Researcher: How does a nanobody grip helices where small and greasy side chains lie among charged ones? The target is a terminase from Comamonadaceae.

Target: MMNSPFMQHMARVSAEREAITSGGGPMSGSAYEMVLAQLYEHTQTLKAIQSVERKVEVKRGMLADYSAYLEGVLAADTGAADQVVTTLMVWHIDAASYDTALQLADYIVRHKLSLPDRFERNVATLLVEEFGEAALKGRMEPGEAGLILAKVAEMTDPLDAHDQARAKLYKAMGYALADRLQDAESDYKTLSLEQAQGAHALLTRALELHAQIGVKKDLERLERRVKELTPPDPST

Starting nanobody: QVQLQESGGGLVQAGGSLRLSCVASGRTFSNFYMVWFRQAPGKERKFVAAIIVSITTYAESVKGRFTISRDNAKNTVHLQMNSLKPEDTAVYYCHSQDFSGSVQYWGKGTQVTVSS

Co-folded model of the target and the binder:
Amino acid sequence: MMNSPFMQHMARVSAEREAITSGGGPMSGSAYEMVLAQLYEHTQTLKAIQSVERKVEVKRGMLADYSAYLEGVLAADTGAADQVVTTLMVWHIDAASYDTALQLADYIVRHKLSLPDRFERNVATLLVEEFGEAALKGRMEPGEAGLILAKVAEMTDPLDAHDQARAKLYKAMGYALADRLQDAESDYKTLSLEQAQGAHALLTRALELHAQIGVKKDLERLERRVKELTPPDPST
Amino acid sequence: QVQLQESGGGLVQAGGSLRLSCVASGRTFSNFYMVWFRQAPGKERKFVAAIIVSITTYAESVKGRFTISRDNAKNTVHLQMNSLKPEDTAVYYCHSQDFSGSVQYWGKGTQVTVSS
Repeated sequence: MMNSPFMQHMARVSAEREAITSGGGPMSGSAYEMVLAQLYEHTQTLKAIQSVERKVEVKRGMLADYSAYLEGVLAADTGAADQVVTTLMVWHIDAASYDTALQLADYIVRHKLSLPDRFERNVATLLVEEFGEAALKGRMEPGEAGLILAKVAEMTDPLDAHDQARAKLYKAMGYALADRLQDAESDYKTLSLEQAQGAHALLTRALELHAQIGVKKDLERLERRVKELTPPDPST
Repeated sequence: QVQLQESGGGLVQAGGSLRLSCVASGRTFSNFYMVWFRQAPGKERKFVAAIIVSITTYAESVKGRFTISRDNAKNTVHLQMNSLKPEDTAVYYCHSQDFSGSVQYWGKGTQVTVSS
């Protein structure tokens, strides 16, 4: 029903055409209604699951069912109001599918789409908090986390987000730059000056936004590392 | 791969101003973390300023006088240098690094000379 190359192509073309026809208004059409009905059924299935770990596993298996639809909507790039696109952005974050999540996030931010009310946060706050939390909890590959987080930071920088949520993003970015995400016991003794300075700046900003963010010991260690790499002039 | 090209250096009298630019070229490149260093003759390279997205940090010796800024559409980072002192005389280098720390790029530098 959904897996043949021909059926995937038709689903993509139908979604693209419906997005073009909808323009900047609400998304509409039979392809959209079919995918929205599928989204409802998947949401009910997920509500029946109590384990967070199992819910993520099941959700990950559901993502492929939306790929052709999402490709068509992204290709049209019209910004039609679309509950499927906004919900699937969140599901891709939850499932650690960050490349697709970033593509959907870029679309949502550029077109100023709103999340469904049940998420209880604006787009900017959700993005900075969920990506930051994912990195801090080790759900991102450490070698990829810095770039992912920097893209989120650039995308959300001009937007209004809760200070505590944005502080999580800056903390995660600082830890990524300082190689801390793969080594929770790091004392920062192997960092270059650039890493130490940048991490210090990021963690300082996180602390300014949220005094309880928990980076004061990190800042002390980073300051020590910077001093090690920047000996004072002998004179003056 | 990625090439960094500084410009805007020159000779200026103390109290004057200069604006340095660093343009990144080559293949697609993330310029999220950009740094200016400077090196006076016979001295080690010293940190001047850095920008990470919109977050800026400065060496104490230039704070309040220098401003780092970024134009992502042009892959360019600027260093506005005001109230220049003879002590600011150096070759200024643009530096970029990805967040993994494994890939680093350096420009060839631009000379800034501040006469008394």

Modeller: It has to cover the nonpolar patches while leaving the charges water or polar partners. Every structure and outcome here is predicted, and none is measured. Numbering is sequential along each chain, not by antibody convention; mutations are always the binder's, and residues beyond 116 are the target's.

Researcher: Should I prioritize F99→M? This CDR3 ring rests on the target's G146, A150, M173 and L177.

Modeller: Yes, predicted binding rises, and this mutant becomes the current lead. Methionine keeps all but M173, while binder D98 reaches L147 and K43 pairs with D233. A flexible chain may fit this nonpolar patch more easily.

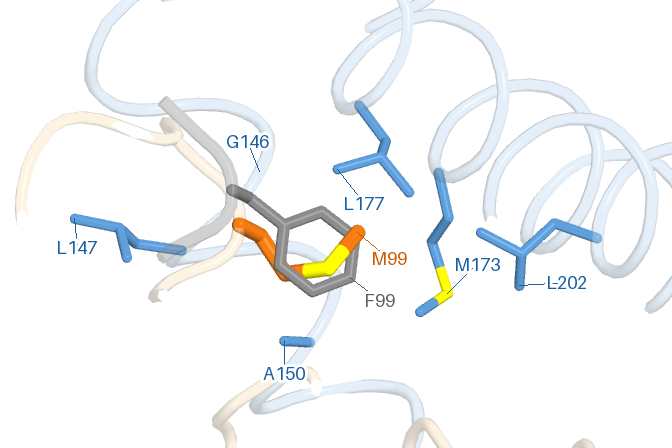
F99→M near G146, A150, M173 and L177, with the old side chain gray, the new orange and target residues blue. Each close-up shows one of several predicted models, with close polar atoms joined by dashes; the text goes by what most predictions agree on, which may be fewer bonds.

Researcher: What would you anticipate from N31→S with V35→Y? In CDR1, N31 grazes A150, K151 and E154; V35 has no steady contact.

Modeller: A decline in predicted binding. S31 finds no partner. Y35 hydrogen-bonds to the backbone of E194, but binder Y33 loses that same bond and its packing, suggesting the tyrosines compete.

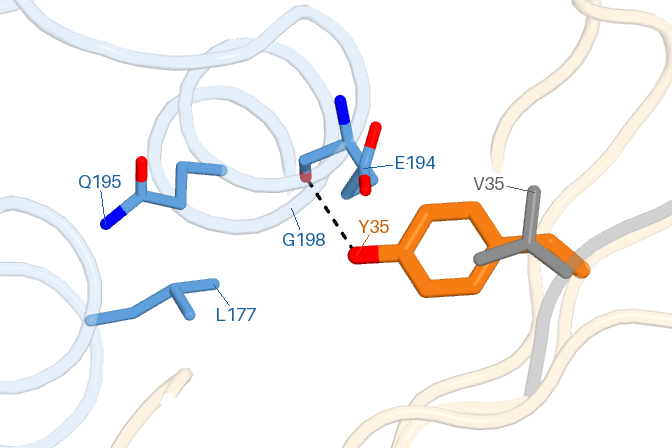
V35→Y near L177, E194, Q195 and G198.

Researcher: Do N31→G, S54→A and D98→K make it stick better? N31 skims the target, S54 in CDR2 hydrogen-bonds to D157, and D98 lies against L147.

Modeller: No, modelled binding worsens. G31 and A54 make only glancing contact, and K98 bonds to the backbone of G143. Losing the serine bond and K43's salt bridge may outweigh gains elsewhere.

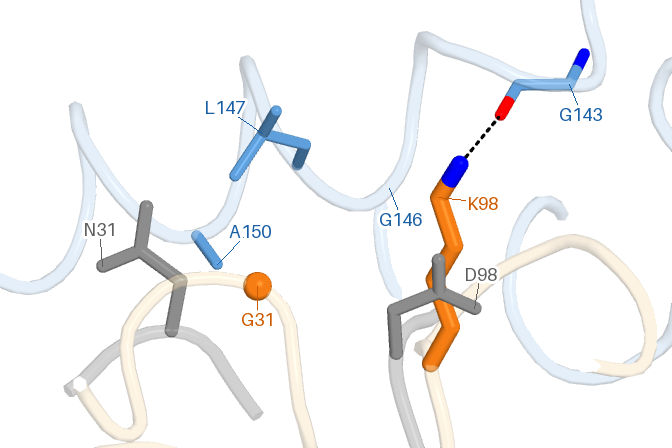
N31→G and D98→K near G143, G146, L147 and A150, with the old binder laid onto the new pose.

Researcher: What consequence do T56→W and Q97→Y have? T56 only brushes A201, and Q97 brushes E194.

Modeller: Predicted binding becomes much weaker. W56 has no lasting contact, while Y97 meets L177 and hydrogen-bonds to Q195, and binder H95 bonds to E194. These contacts do not explain the drop.

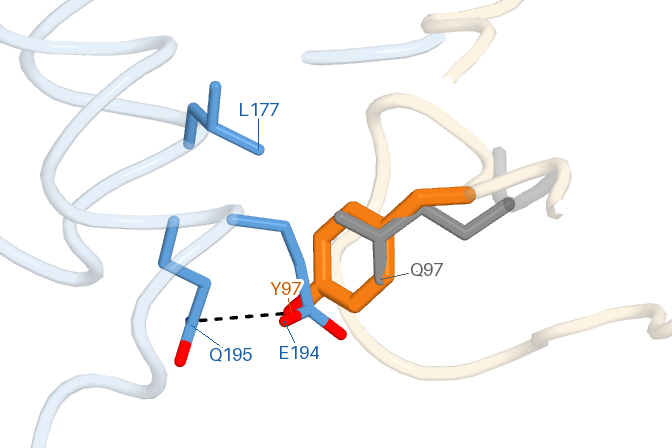
Q97→Y near L177, E194 and Q195.

Researcher: Verdict on I55→V with Q97→L? I55 sits against Y170, A201 and R205; Q97 hardly reaches E194.

Modeller: Computed to be beneficial, so both join the current lead. V55 adds L202 and L97 leans on E194, though K43's salt bridge drops out. Closer nonpolar packing may be responsible, but neither mutation is isolated.

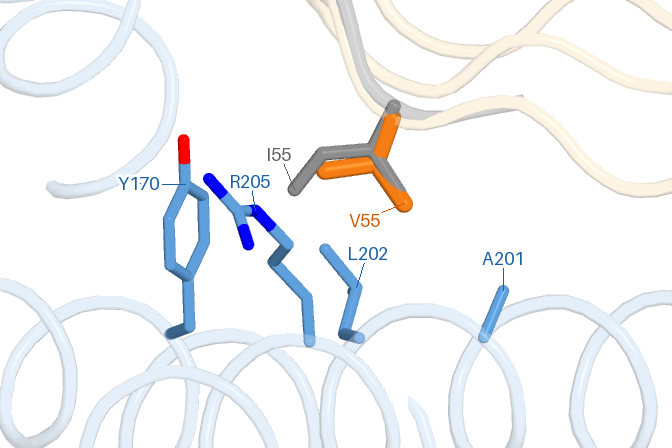
I55→V near Y170, A201, L202 and R205.

Researcher: Briefly, N31→L, I52→V and T57→N, and binding? N31 now has no steady partner; in CDR2, I52 covers G198 and L202, and T57 touches A201.

Modeller: They are predicted to impair it severely. L31 stays unengaged, N57 keeps A201, V52 loses G198, and binder M99 loses A150. Shortening residue 52 may loosen the fit, though the blame could be shared.

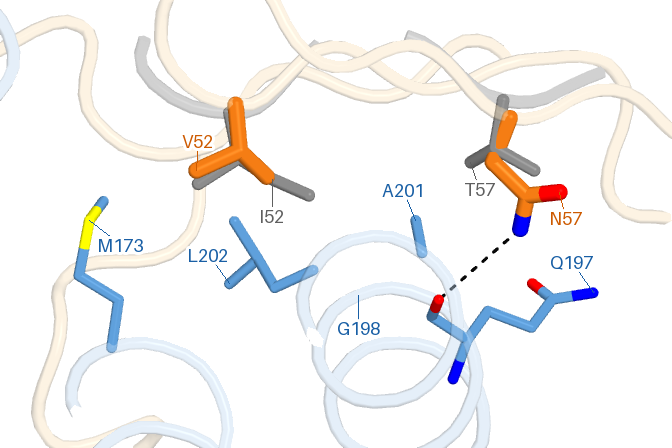
I52→V and T57→N near Q197, G198, A201 and L202.

Researcher: Should I prioritize N31→L, F32→D and Y33→L? N31 is unengaged, and F32 covers L147, A150, K151 and E154. Y33 contacts L177, E194 and G198, hydrogen-bonding to the backbone of the last two.

Modeller: Yes, expected binding rises, and all three enter the current lead. D32 lets go, and L31 takes over A150, K151 and E154. L33 keeps E194 and G198 without hydrogen bonds, and M99 regains M173. L31 made no contact while F32 remained, so removing the ring may give it room.

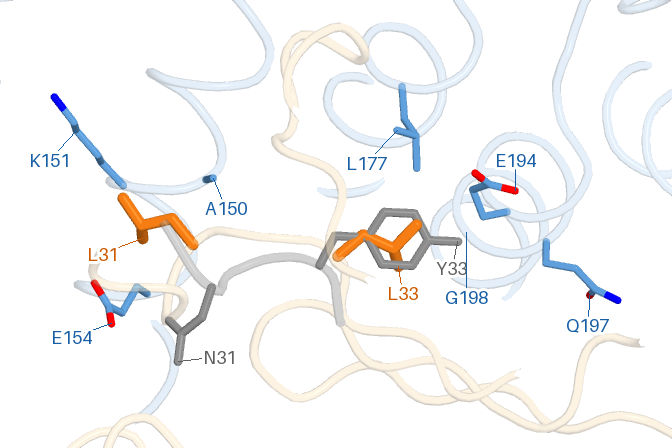
Y33→L and N31→L near A150, K151, E154, E194 and G198.

Researcher: What would you anticipate from L31→I with T57→Y? L31 lies on A150, K151 and E154, and T57 on Q197 and A201.

Modeller: A predicted decline. I31 keeps the same partners. Y57 adds a backbone hydrogen bond to G198, but binder L33 loses G198 and F47 loses L193, so the ring may displace its neighbors.

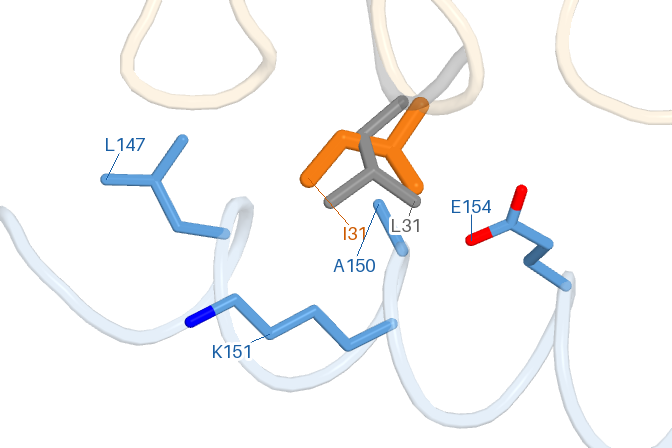
L31→I near L147, A150, K151 and E154.

Researcher: Do I52→R and S54→Y improve the grip? I52 rests on L202, and S54 bonds to D157.

Modeller: No, predicted binding is far worse. The mutant has no reliable placement, leaving no contacts to interpret. A charge beside L202 and a ring in place of serine could each be disruptive.

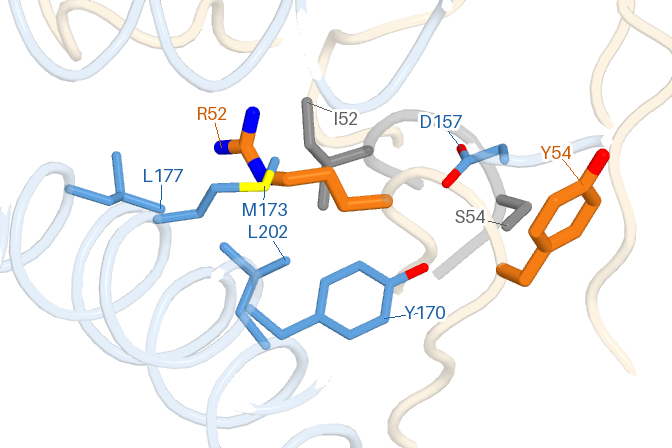
S54→Y and I52→R near D157, Y170 and L202.

Researcher: What follows from S54→H, M99→S and S100→T? S54 bonds to D157, M99 spans G146, A150, M173 and L177, and S100 touches L147.

Modeller: Modelled binding weakens. H54 preserves the D157 bond, and T100 makes only fleeting contacts. S99 bonds to the backbone of L147 but abandons A150, M173 and L177; uncovering that greasy patch is the likeliest cost.

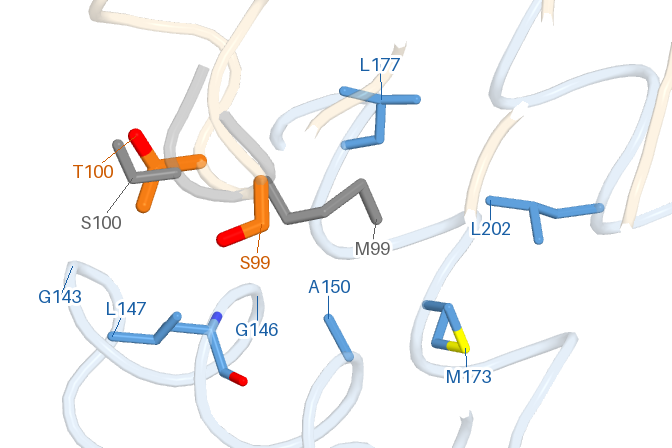
M99→S and S100→T near G146, L147, A150, M173 and L177.

Researcher: Verdict on L31→T with I52→R? L31 meets A150, K151 and E154, and I52 meets L202.

Modeller: Strongly detrimental, by prediction. Again the binding geometry is uncertain. Both mutants carrying R52 behave this way, which suggests arginine suits this nonpolar spot poorly, though it never appears alone.

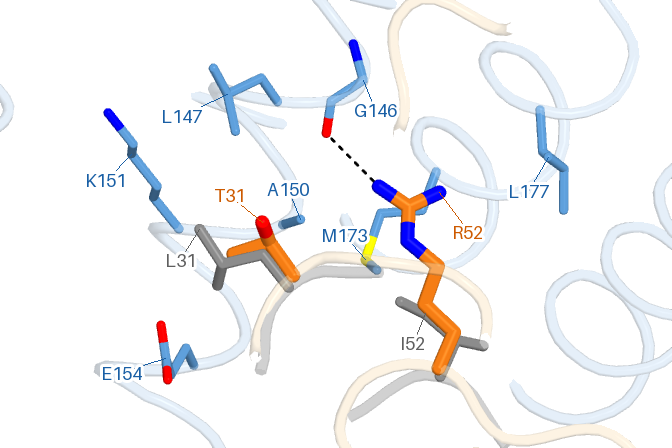
L31→T and I52→R near A150, K151, E154 and M173.

Researcher: Briefly, S30→H, L31→I and V55→I? S30 hydrogen-bonds to E154, L31 covers A150, K151 and E154, and V55 contacts Y170, A201, L202 and R205.

Modeller: Little predicted effect, so the current lead stays. H30 keeps the bond and adds packing, I31 keeps its partners, and I55 loses L202. The swaps may be mild or may offset each other. Tolerance of I31 here casts more suspicion on Y57 earlier.

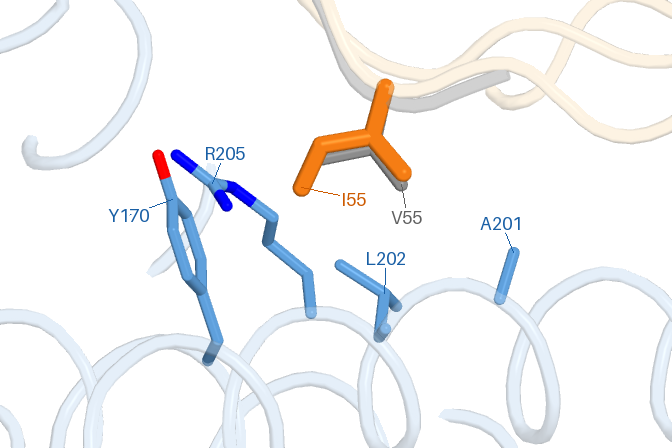
V55→I near Y170, A201, L202 and R205.

Researcher: Should I prioritize L31→P with S100→T? L31 touches A150, K151 and E154, and S100 touches L147.

Modeller: No particular reason; expected binding is about level, and neither is kept. P31 loses only K151, and T100 retains L147. Proline may supply enough nonpolar surface.

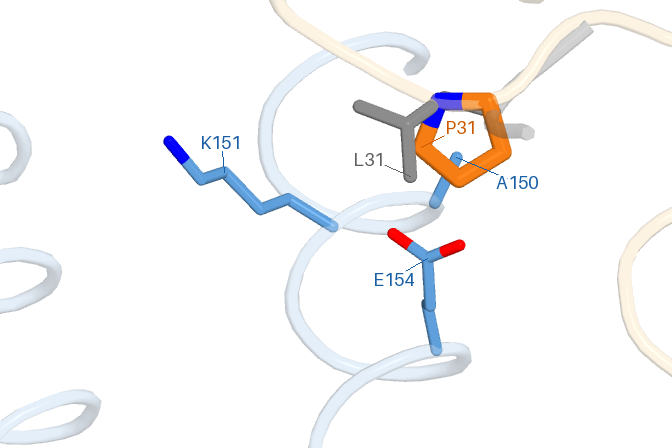
L31→P near A150, K151 and E154.

Researcher: What would you anticipate from D98→T? This CDR3 aspartate lies against L147.

Modeller: Essentially no change in predicted binding, so D98 stays. T98 has no stable contact, and binder S100 also leaves L147, suggesting those contacts contribute little.

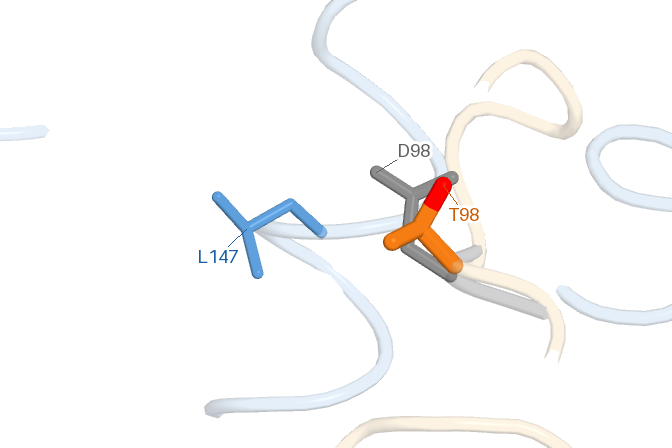
D98→T near L147.

Researcher: Which design is best overall, and what does this target want?

Modeller: The current lead, carrying N31→L, F32→D, Y33→L, I55→V, Q97→L and F99→M. It is predicted to bind far better than the start, with a confidently modelled interface.

Final nanobody: QVQLQESGGGLVQAGGSLRLSCVASGRTFSLDLMVWFRQAPGKERKFVAAIIVSVTTYAESVKGRFTISRDNAKNTVHLQMNSLKPEDTAVYYCHSLDMSGSVQYWGKGTQVTVSS

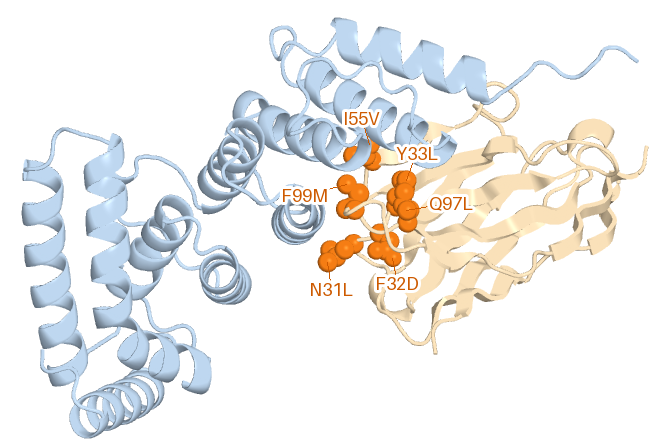
The final complex, with the target pale blue, the binder pale orange and side chains that differ from the start as orange spheres.

Modeller: The predictions favor medium-sized nonpolar side chains on the binder: M99 over G146, A150, M173 and L177; L31 by A150; L33 against E194 and G198; and I52 and V55 around L202. Polar partners meet the target's acids, with S30 at E154, S54 at D157, H95 at E194, and framework K43 and K46 at D233.

They disfavor mutants with arginine or valine at 52, serine at 99, or new aromatic rings at 35, 54, 56, 57 or 97, although each came with other mutations. An added hydrogen bond appears to be a poor trade when existing packing is lost.